Q: The target is 4-hydroxybenzoyl-CoA thioesterase from Bacteroidota.

Target sequence: MEYIEESISVRARFSEVDAMGVVWHGNYLKYFEDGRERLGECCGMSYMNIASHGFFVPIVKVAIDYKSPITFGENIRITCRLIKSRSAKLIHEYEVWNLETDRISCKGRTEQVFLHAENKELELSYPEFYTEWMNQVDWIEG

Starting minibinder sequence: GKISSVVKKDDGNYYAYLYDADSGWLVKEVIINKRFFQGESFVNAALEMVEDVEDLDYDILKEQLREVIAQ

Modelled complex:
Amino acid sequence: MEYIEESISVRARFSEVDAMGVVWHGNYLKYFEDGRERLGECCGMSYMNIASHGFFVPIVKVAIDYKSPITFGENIRITCRLIKSRSAKLIHEYEVWNLETDRISCKGRTEQVFLHAENKELELSYPEFYTEWMNQVDWIEG
Amino acid sequence: GKISSVVKKDDGNYYAYLYDADSGWLVKEVIINKRFFQGESFVNAALEMVEDVEDLDYDILKEQLREVIAQ
């Protein structure tokens, strides 16, 4: 398995917790988005870069494994990996760590596809600009 | 064991929720866009995302997945 990854640290806010005092499960997708944005900015392939080439990259599959809670005010680390794929998909894996308890809070996976922005049609192969970028990446072997 | 629930929402996605039967805690959520996964491809995509889950009645889940696409 080949991948690249980046991490970001954030603190859980009061607005992110539910009535039970834990981060509402729907907010984990926002943490995933933060991780993807950090990774894309660091590796030179952000959503803005993809959009500039005329593509939209909607998420089409999500899996979220809830392992342990995060409560108000706790520091967390979000790690996002882009998994190299032979199919024209963006496959990301995530870990969200509760830094206060030193426990994994959540593991996740998202898959995105390339749509032409103009007509919303599915692109079945990697766009050329993306293949060129992938060929320049220093992939980590896992 | 695990209790499964599958629903279709107005946002264009199918949702599968897995709960721990004893605690009621949500342990896994799967979201699949129905535009890109229809019929048996949806069923297969959802089952793939939960293939590592222990103590899950896969026959019940499969039936739930097929029911939601028939709506």

A: All structures and binding effects discussed here are predicted by computation, not measured in a laboratory.

Q: Does a design with the binder substitutions L26V and A45W outperform the starting one at binding?

A: No, it is predicted to underperform badly. In a binder loop, L26 rests against target H25 and Y66, while the shorter valine reaches only Y66. On the binder's first helix, W45 keeps alanine's contact with target K61 and adds target E111. Lost loop packing or the tryptophan's bulk could be responsible.

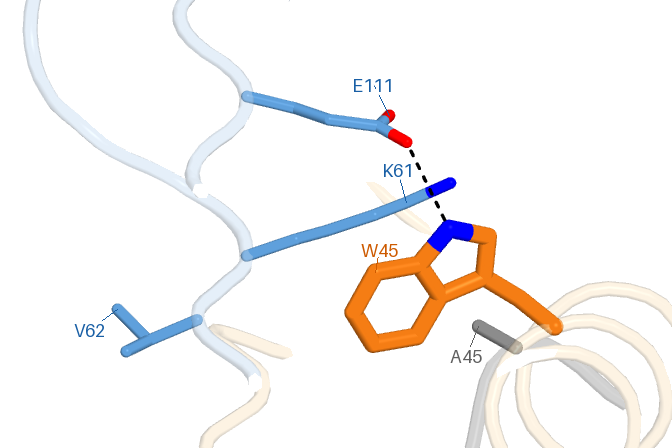
A45W near target K61, V62 and E111, with the old side chain gray, the new one orange and target residues blue. These views use one predicted model apiece and draw its polar contacts as dashes; only those that persist from model to model count as bonds in the text.

Q: Is E48Q expected to keep, gain or lose binding?

A: It is likely to lose a great deal. E48, on the first helix, forms a salt bridge with target K61. Glutamine is similar in size but neutral, and the variant has no reliably predicted placement, which suggests the charge matters in this design.

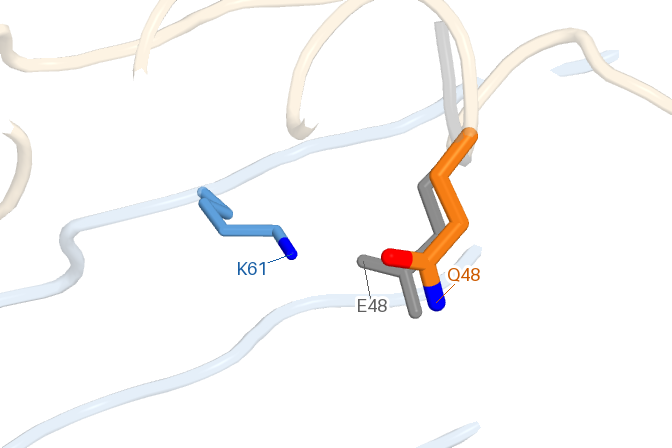
E48Q laid onto the earlier design's pose, beside target K61.

Q: Are L26I and I31F together likely to hurt the interaction?

A: Yes, they are predicted to hurt it severely. I31, in the binder's third strand, makes a backbone hydrogen bond with target V62 and nestles against it. A rigid aromatic ring may not fit there, but the binding mode becomes uncertain, and the loop substitution could also contribute.

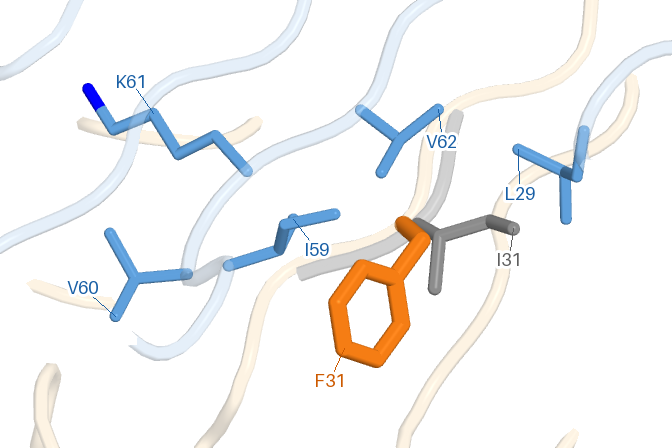
I31F among target L29, I59, V60, K61 and V62.

Q: Does L26I with E29Y tend to improve or spoil binding?

A: It spoils predicted binding by a wide margin. I26 still touches target H25 and Y66. In the third strand, Y29 keeps the backbone bond to target I64 and lies against H25, I64 and Y66, but glutamate's hydrogen bond to Y66 disappears and the binder shifts. Making room for the ring may disturb the fit.

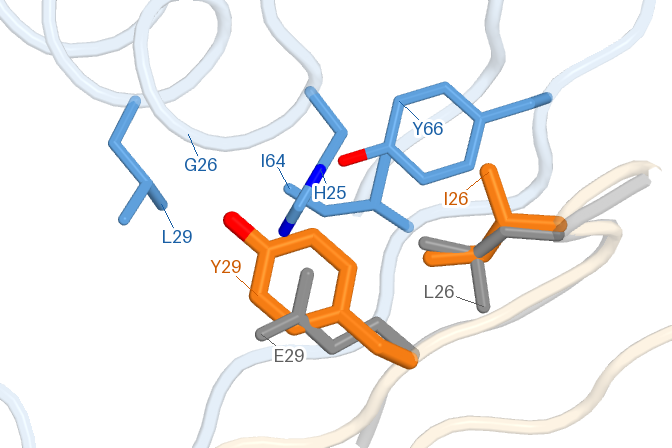
E29Y and L26I near target H25, I64 and Y66.

Q: Does I31G with N33V outperform the best design so far?

A: No, it is expected to fall far short, and no dependable complex emerges. Binder I31 and N33 pair through their backbones with target V62 and V60, respectively, and pack against them. Glycine removes a side chain and tends to loosen strands, while valine replaces a polar amide. Either might undermine the pairing.

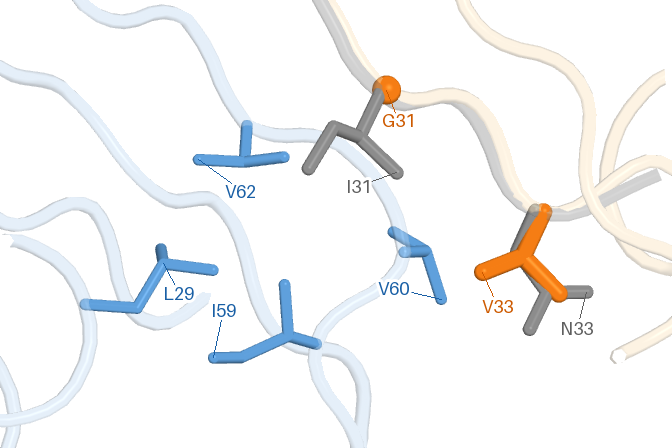
I31G and N33V near target L29, I59, V60 and V62.

Q: Should E29R with E48F keep, gain or lose binding?

A: A large loss is predicted, with no clear docking position. The substitutions remove the glutamates that bond to target Y66 and K61. They also make the binder more positive, which may suit a partner presenting lysine poorly.

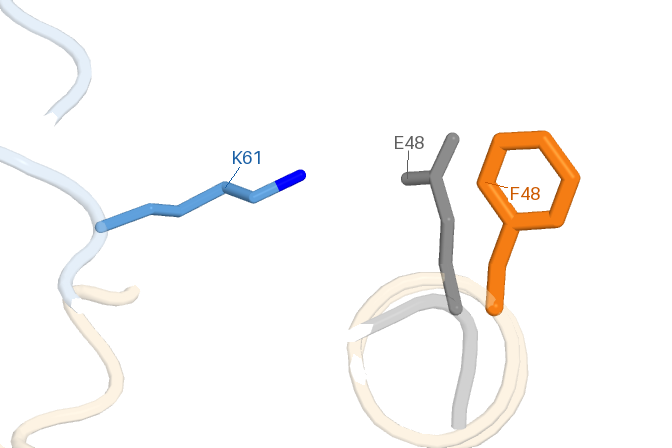
E48F laid onto the earlier design's pose, beside target K61.

Q: Is F37I likely to hurt the interaction?

A: No, the predicted interaction stays about the same. Binder loop residue F37 covers target V60 and K61, whereas isoleucine reaches only K61. Binder F36 also loses target V113, binder M49 loses target R109, and E48's salt bridge to K61 goes. That bridge alone therefore seems not to explain the E48Q result. The starting design remains the best so far.

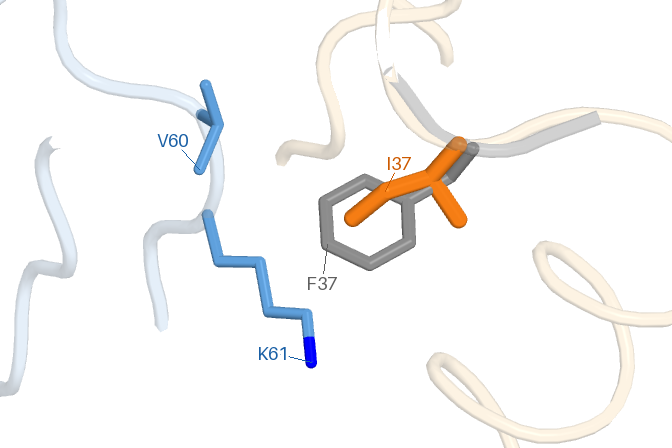
F37I beside target V60 and K61.

Q: Does V30L tend to improve or spoil binding?

A: It improves predicted binding and becomes the best design so far. In the third strand, V30 only grazes target V62 and A63. Leucine reaches farther and settles against A63, although binder M49 loses target R109. Alanine's small side chain plausibly leaves room for a longer nonpolar partner.

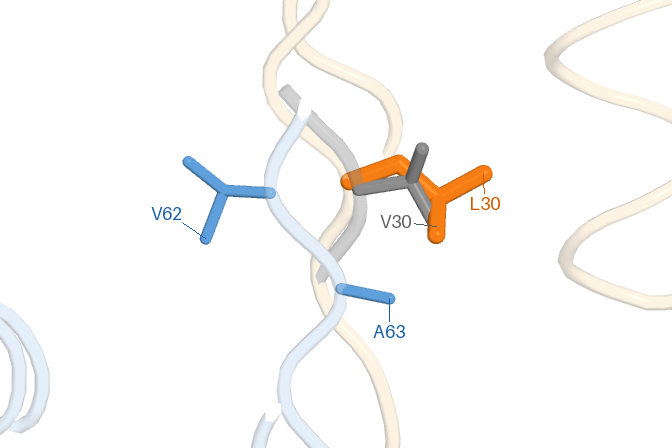
V30L beside target V62 and A63.

Q: Does L30M outperform that design?

A: No, it is predicted to underperform heavily. Methionine gives up leucine's packing against target A63 and merely brushes V62 and A63. Its flexible chain may settle less well, though valine's contact is similarly light, so contacts hardly explain the size of the drop.

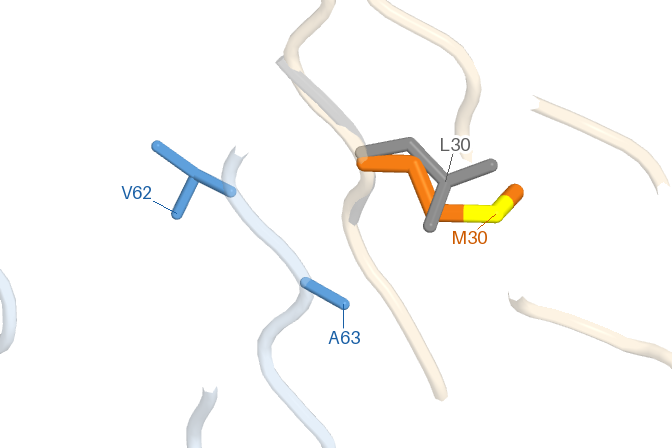
L30M beside target V62 and A63.

Q: Is I31V expected to keep, gain or lose binding?

A: It is likely to lose much of it. Valine is just one carbon smaller than the isoleucine lying against target V62, yet the binder can no longer be placed with confidence. Since valine suits strands well, the inference is that this spot needs isoleucine's particular size and shape.

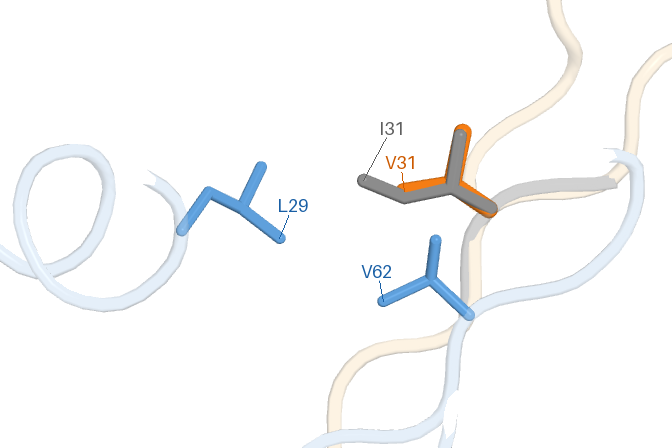
I31V near target L29 and V62.

Q: Is A45E likely to hurt the interaction?

A: No, it is predicted to help, and it joins L30 in the best design so far. Alanine on the first helix scarcely reaches target K61 in the current design. Glutamate lies along that lysine and forms a salt bridge, so added reach and opposite charge probably both contribute.

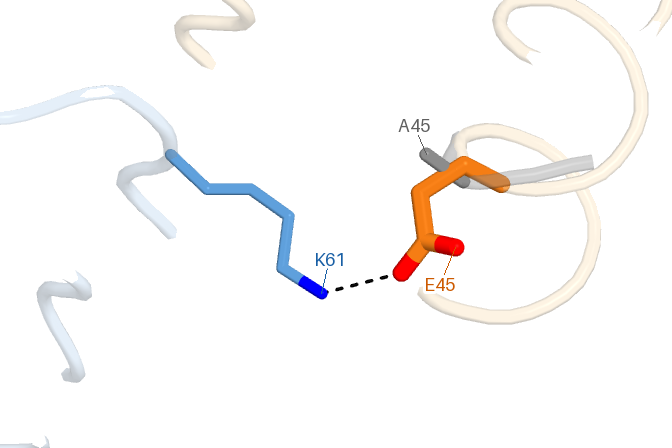
A45E beside target K61.

Q: Does W25Y tend to improve or spoil binding?

A: It seems to do neither in the predictions, and W25 stays. This binder loop tryptophan touches target M20 and V22, while the smaller tyrosine makes no lasting contact. That packing apparently adds little.

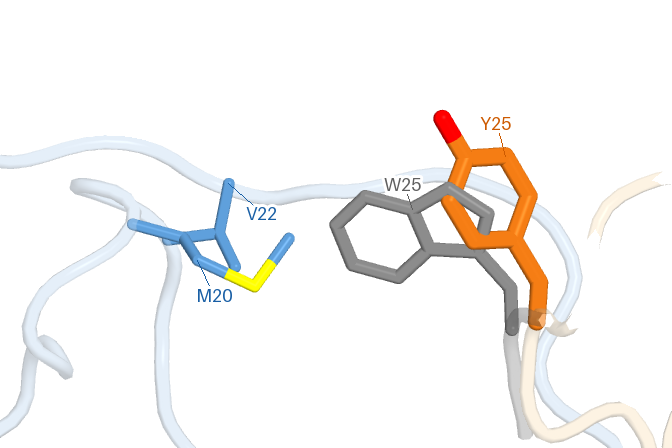
W25Y near target M20 and V22.

Q: Does A16V with E29L outperform the best design so far?

A: Yes, it is predicted to outperform it, and both substitutions carry forward. Position 16, in the binder's second strand, has no persistent target contact before or after. Binder L29 keeps the backbone bond to target I64 and trades a hydrogen bond to target Y66 for packing against it, while binder W25 loses target M20. Leucine may suit the aromatic surface, and valine may steady its own strand, but their shares cannot be separated.

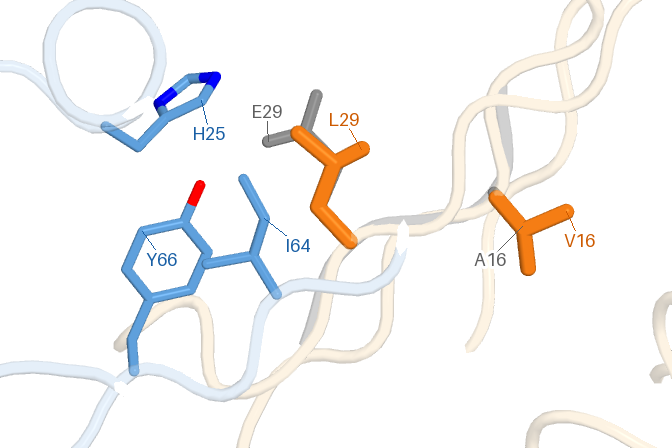
E29L and A16V, with target H25, I64 and Y66.

Q: Should the reversal L30V now keep, gain or lose binding?

A: It is expected to keep it, although valine again only skims target V62 and A63. Leucine's earlier advantage does not show in this background, and the contacts do not say why. L30 is retained.

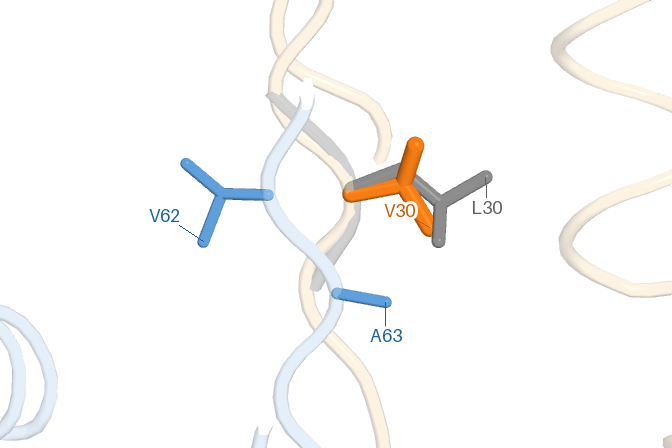
L30V beside target V62 and A63.

Q: Are V27Y and F37M likely to hurt the interaction?

A: Yes, they are predicted to weaken it. In the third strand, Y27 preserves the backbone bond to target Y66, but M37 loses target V60 and hardly meets K61. Binder K28 stops packing against target D65, while binder W25 gains target Y66 and S68. Thinner packing at 37 is a possible cause, though neither substitution is isolated.

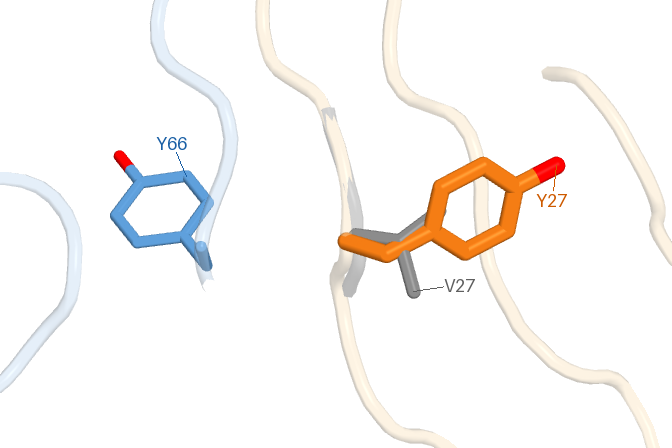
V27Y beside target Y66.

Q: Does V27M tend to improve or spoil binding?

A: Neither, as modelled, so V27 stays. The bond to target Y66 persists, presumably because it uses the backbone. Binder W25 picks up Y66 and binder K28 loses its packing against target D65, so those shifts need not be harmful.

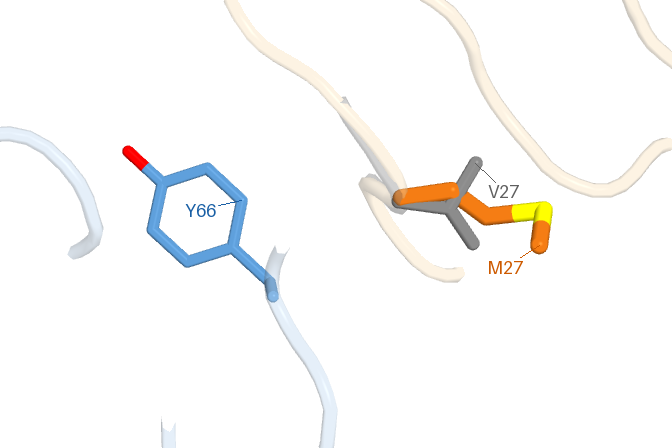
V27M beside target Y66.

Q: Does L30V with V43I outperform the best design so far?

A: No, they are predicted to perform alike, and neither substitution is adopted. V30 again loosens the contact with target A63. Position 43, on the first helix, makes no stable target contact with either side chain, and binder W25 regains target M20.

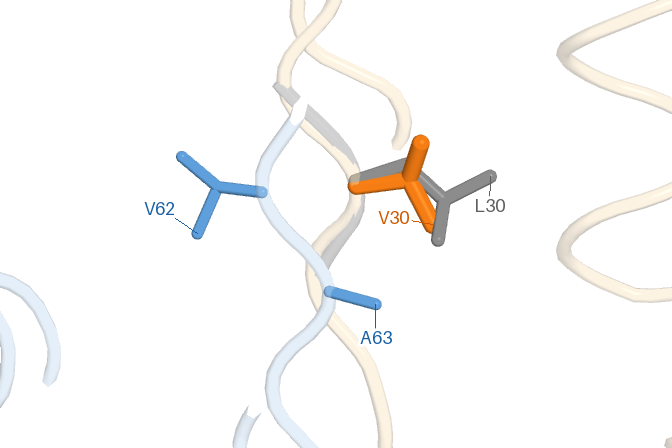
L30V near target V62 and A63.

Q: Is K28R with F36I expected to keep, gain or lose binding?

A: It is likely to keep it, with no gain to carry forward. In the third strand, arginine preserves lysine's salt bridge to target D65 but not its packing. Binder loop residue F36 spans target V60, V113, L115 and L122, while isoleucine reaches only V60. The contacts do not explain why losing that coverage costs so little.

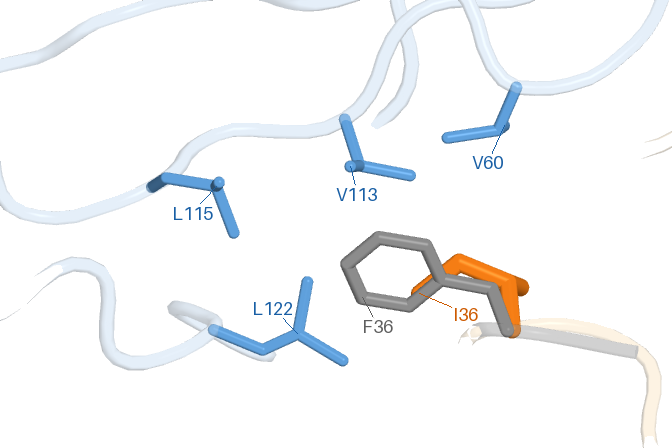
F36I among target V60, V113, L115 and L122.

Q: Is R35W likely to hurt the interaction?

A: No, the modelled interaction stays about the same. Binder loop residue R35 donates a hydrogen bond to the backbone of target K120. Tryptophan finds no regular partner, and binder F36 loses target L122, so these contacts appear dispensable.

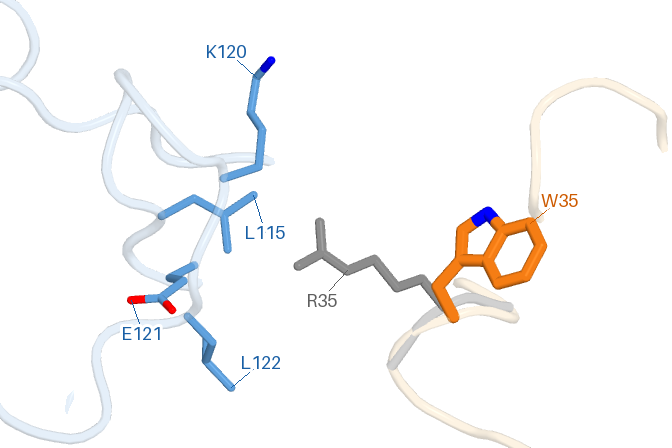
R35W near target L115, K120, E121 and L122.

Q: Which design is best overall?

A: The one carrying A16V, E29L, V30L and A45E. It is predicted to bind far better than the start, with a confidently modelled interface.

Final sequence: GKISSVVKKDDGNYYVYLYDADSGWLVKLLIINKRFFQGESFVNEALEMVEDVEDLDYDILKEQLREVIAQ

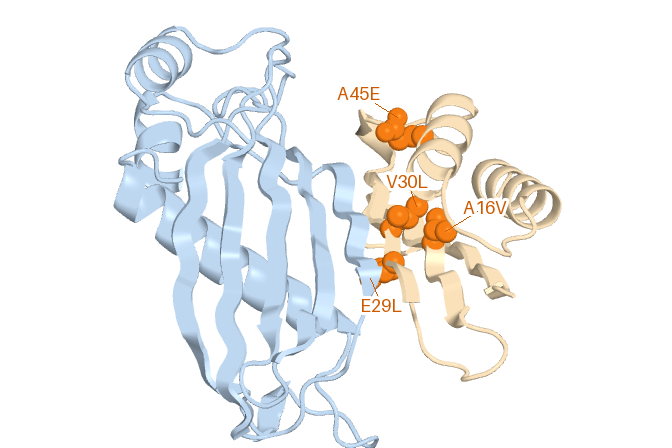
The final complex, with the target pale blue, the binder pale orange and the side chains of A16V, E29L, V30L and A45E as orange spheres.

Q: What does this target want from a binder?

A: The predictions favor a strand whose positions 27, 29, 31 and 33 make backbone hydrogen bonds with target Y66, I64, V62 and V60. Along it they favor medium-sized nonpolar side chains: isoleucine at 31 above all, leucine at 29 against Y66 (seen only together with V16), and leucine at 30 against target A63, where valine can also serve in the final background.

Around that strand, they favor complementary charges, with glutamate at 45 for target K61 and lysine or arginine at 28 for target D65. Binder E48 is worth keeping, even though its salt bridge is absent from the final interface. So is binder L26, against target H25 and Y66, although it is only ever changed alongside another position. Binder F36 and F37 cover target V60, but designs with isoleucine at either hold level, as do those with the substitutions at 25 and 35.

The predictions argue against valine at 31, methionine at 30 and glutamine at 48. Less certainly, because the evidence comes from paired substitutions, they also argue against large aromatic side chains at 29, 31, 45 and 48.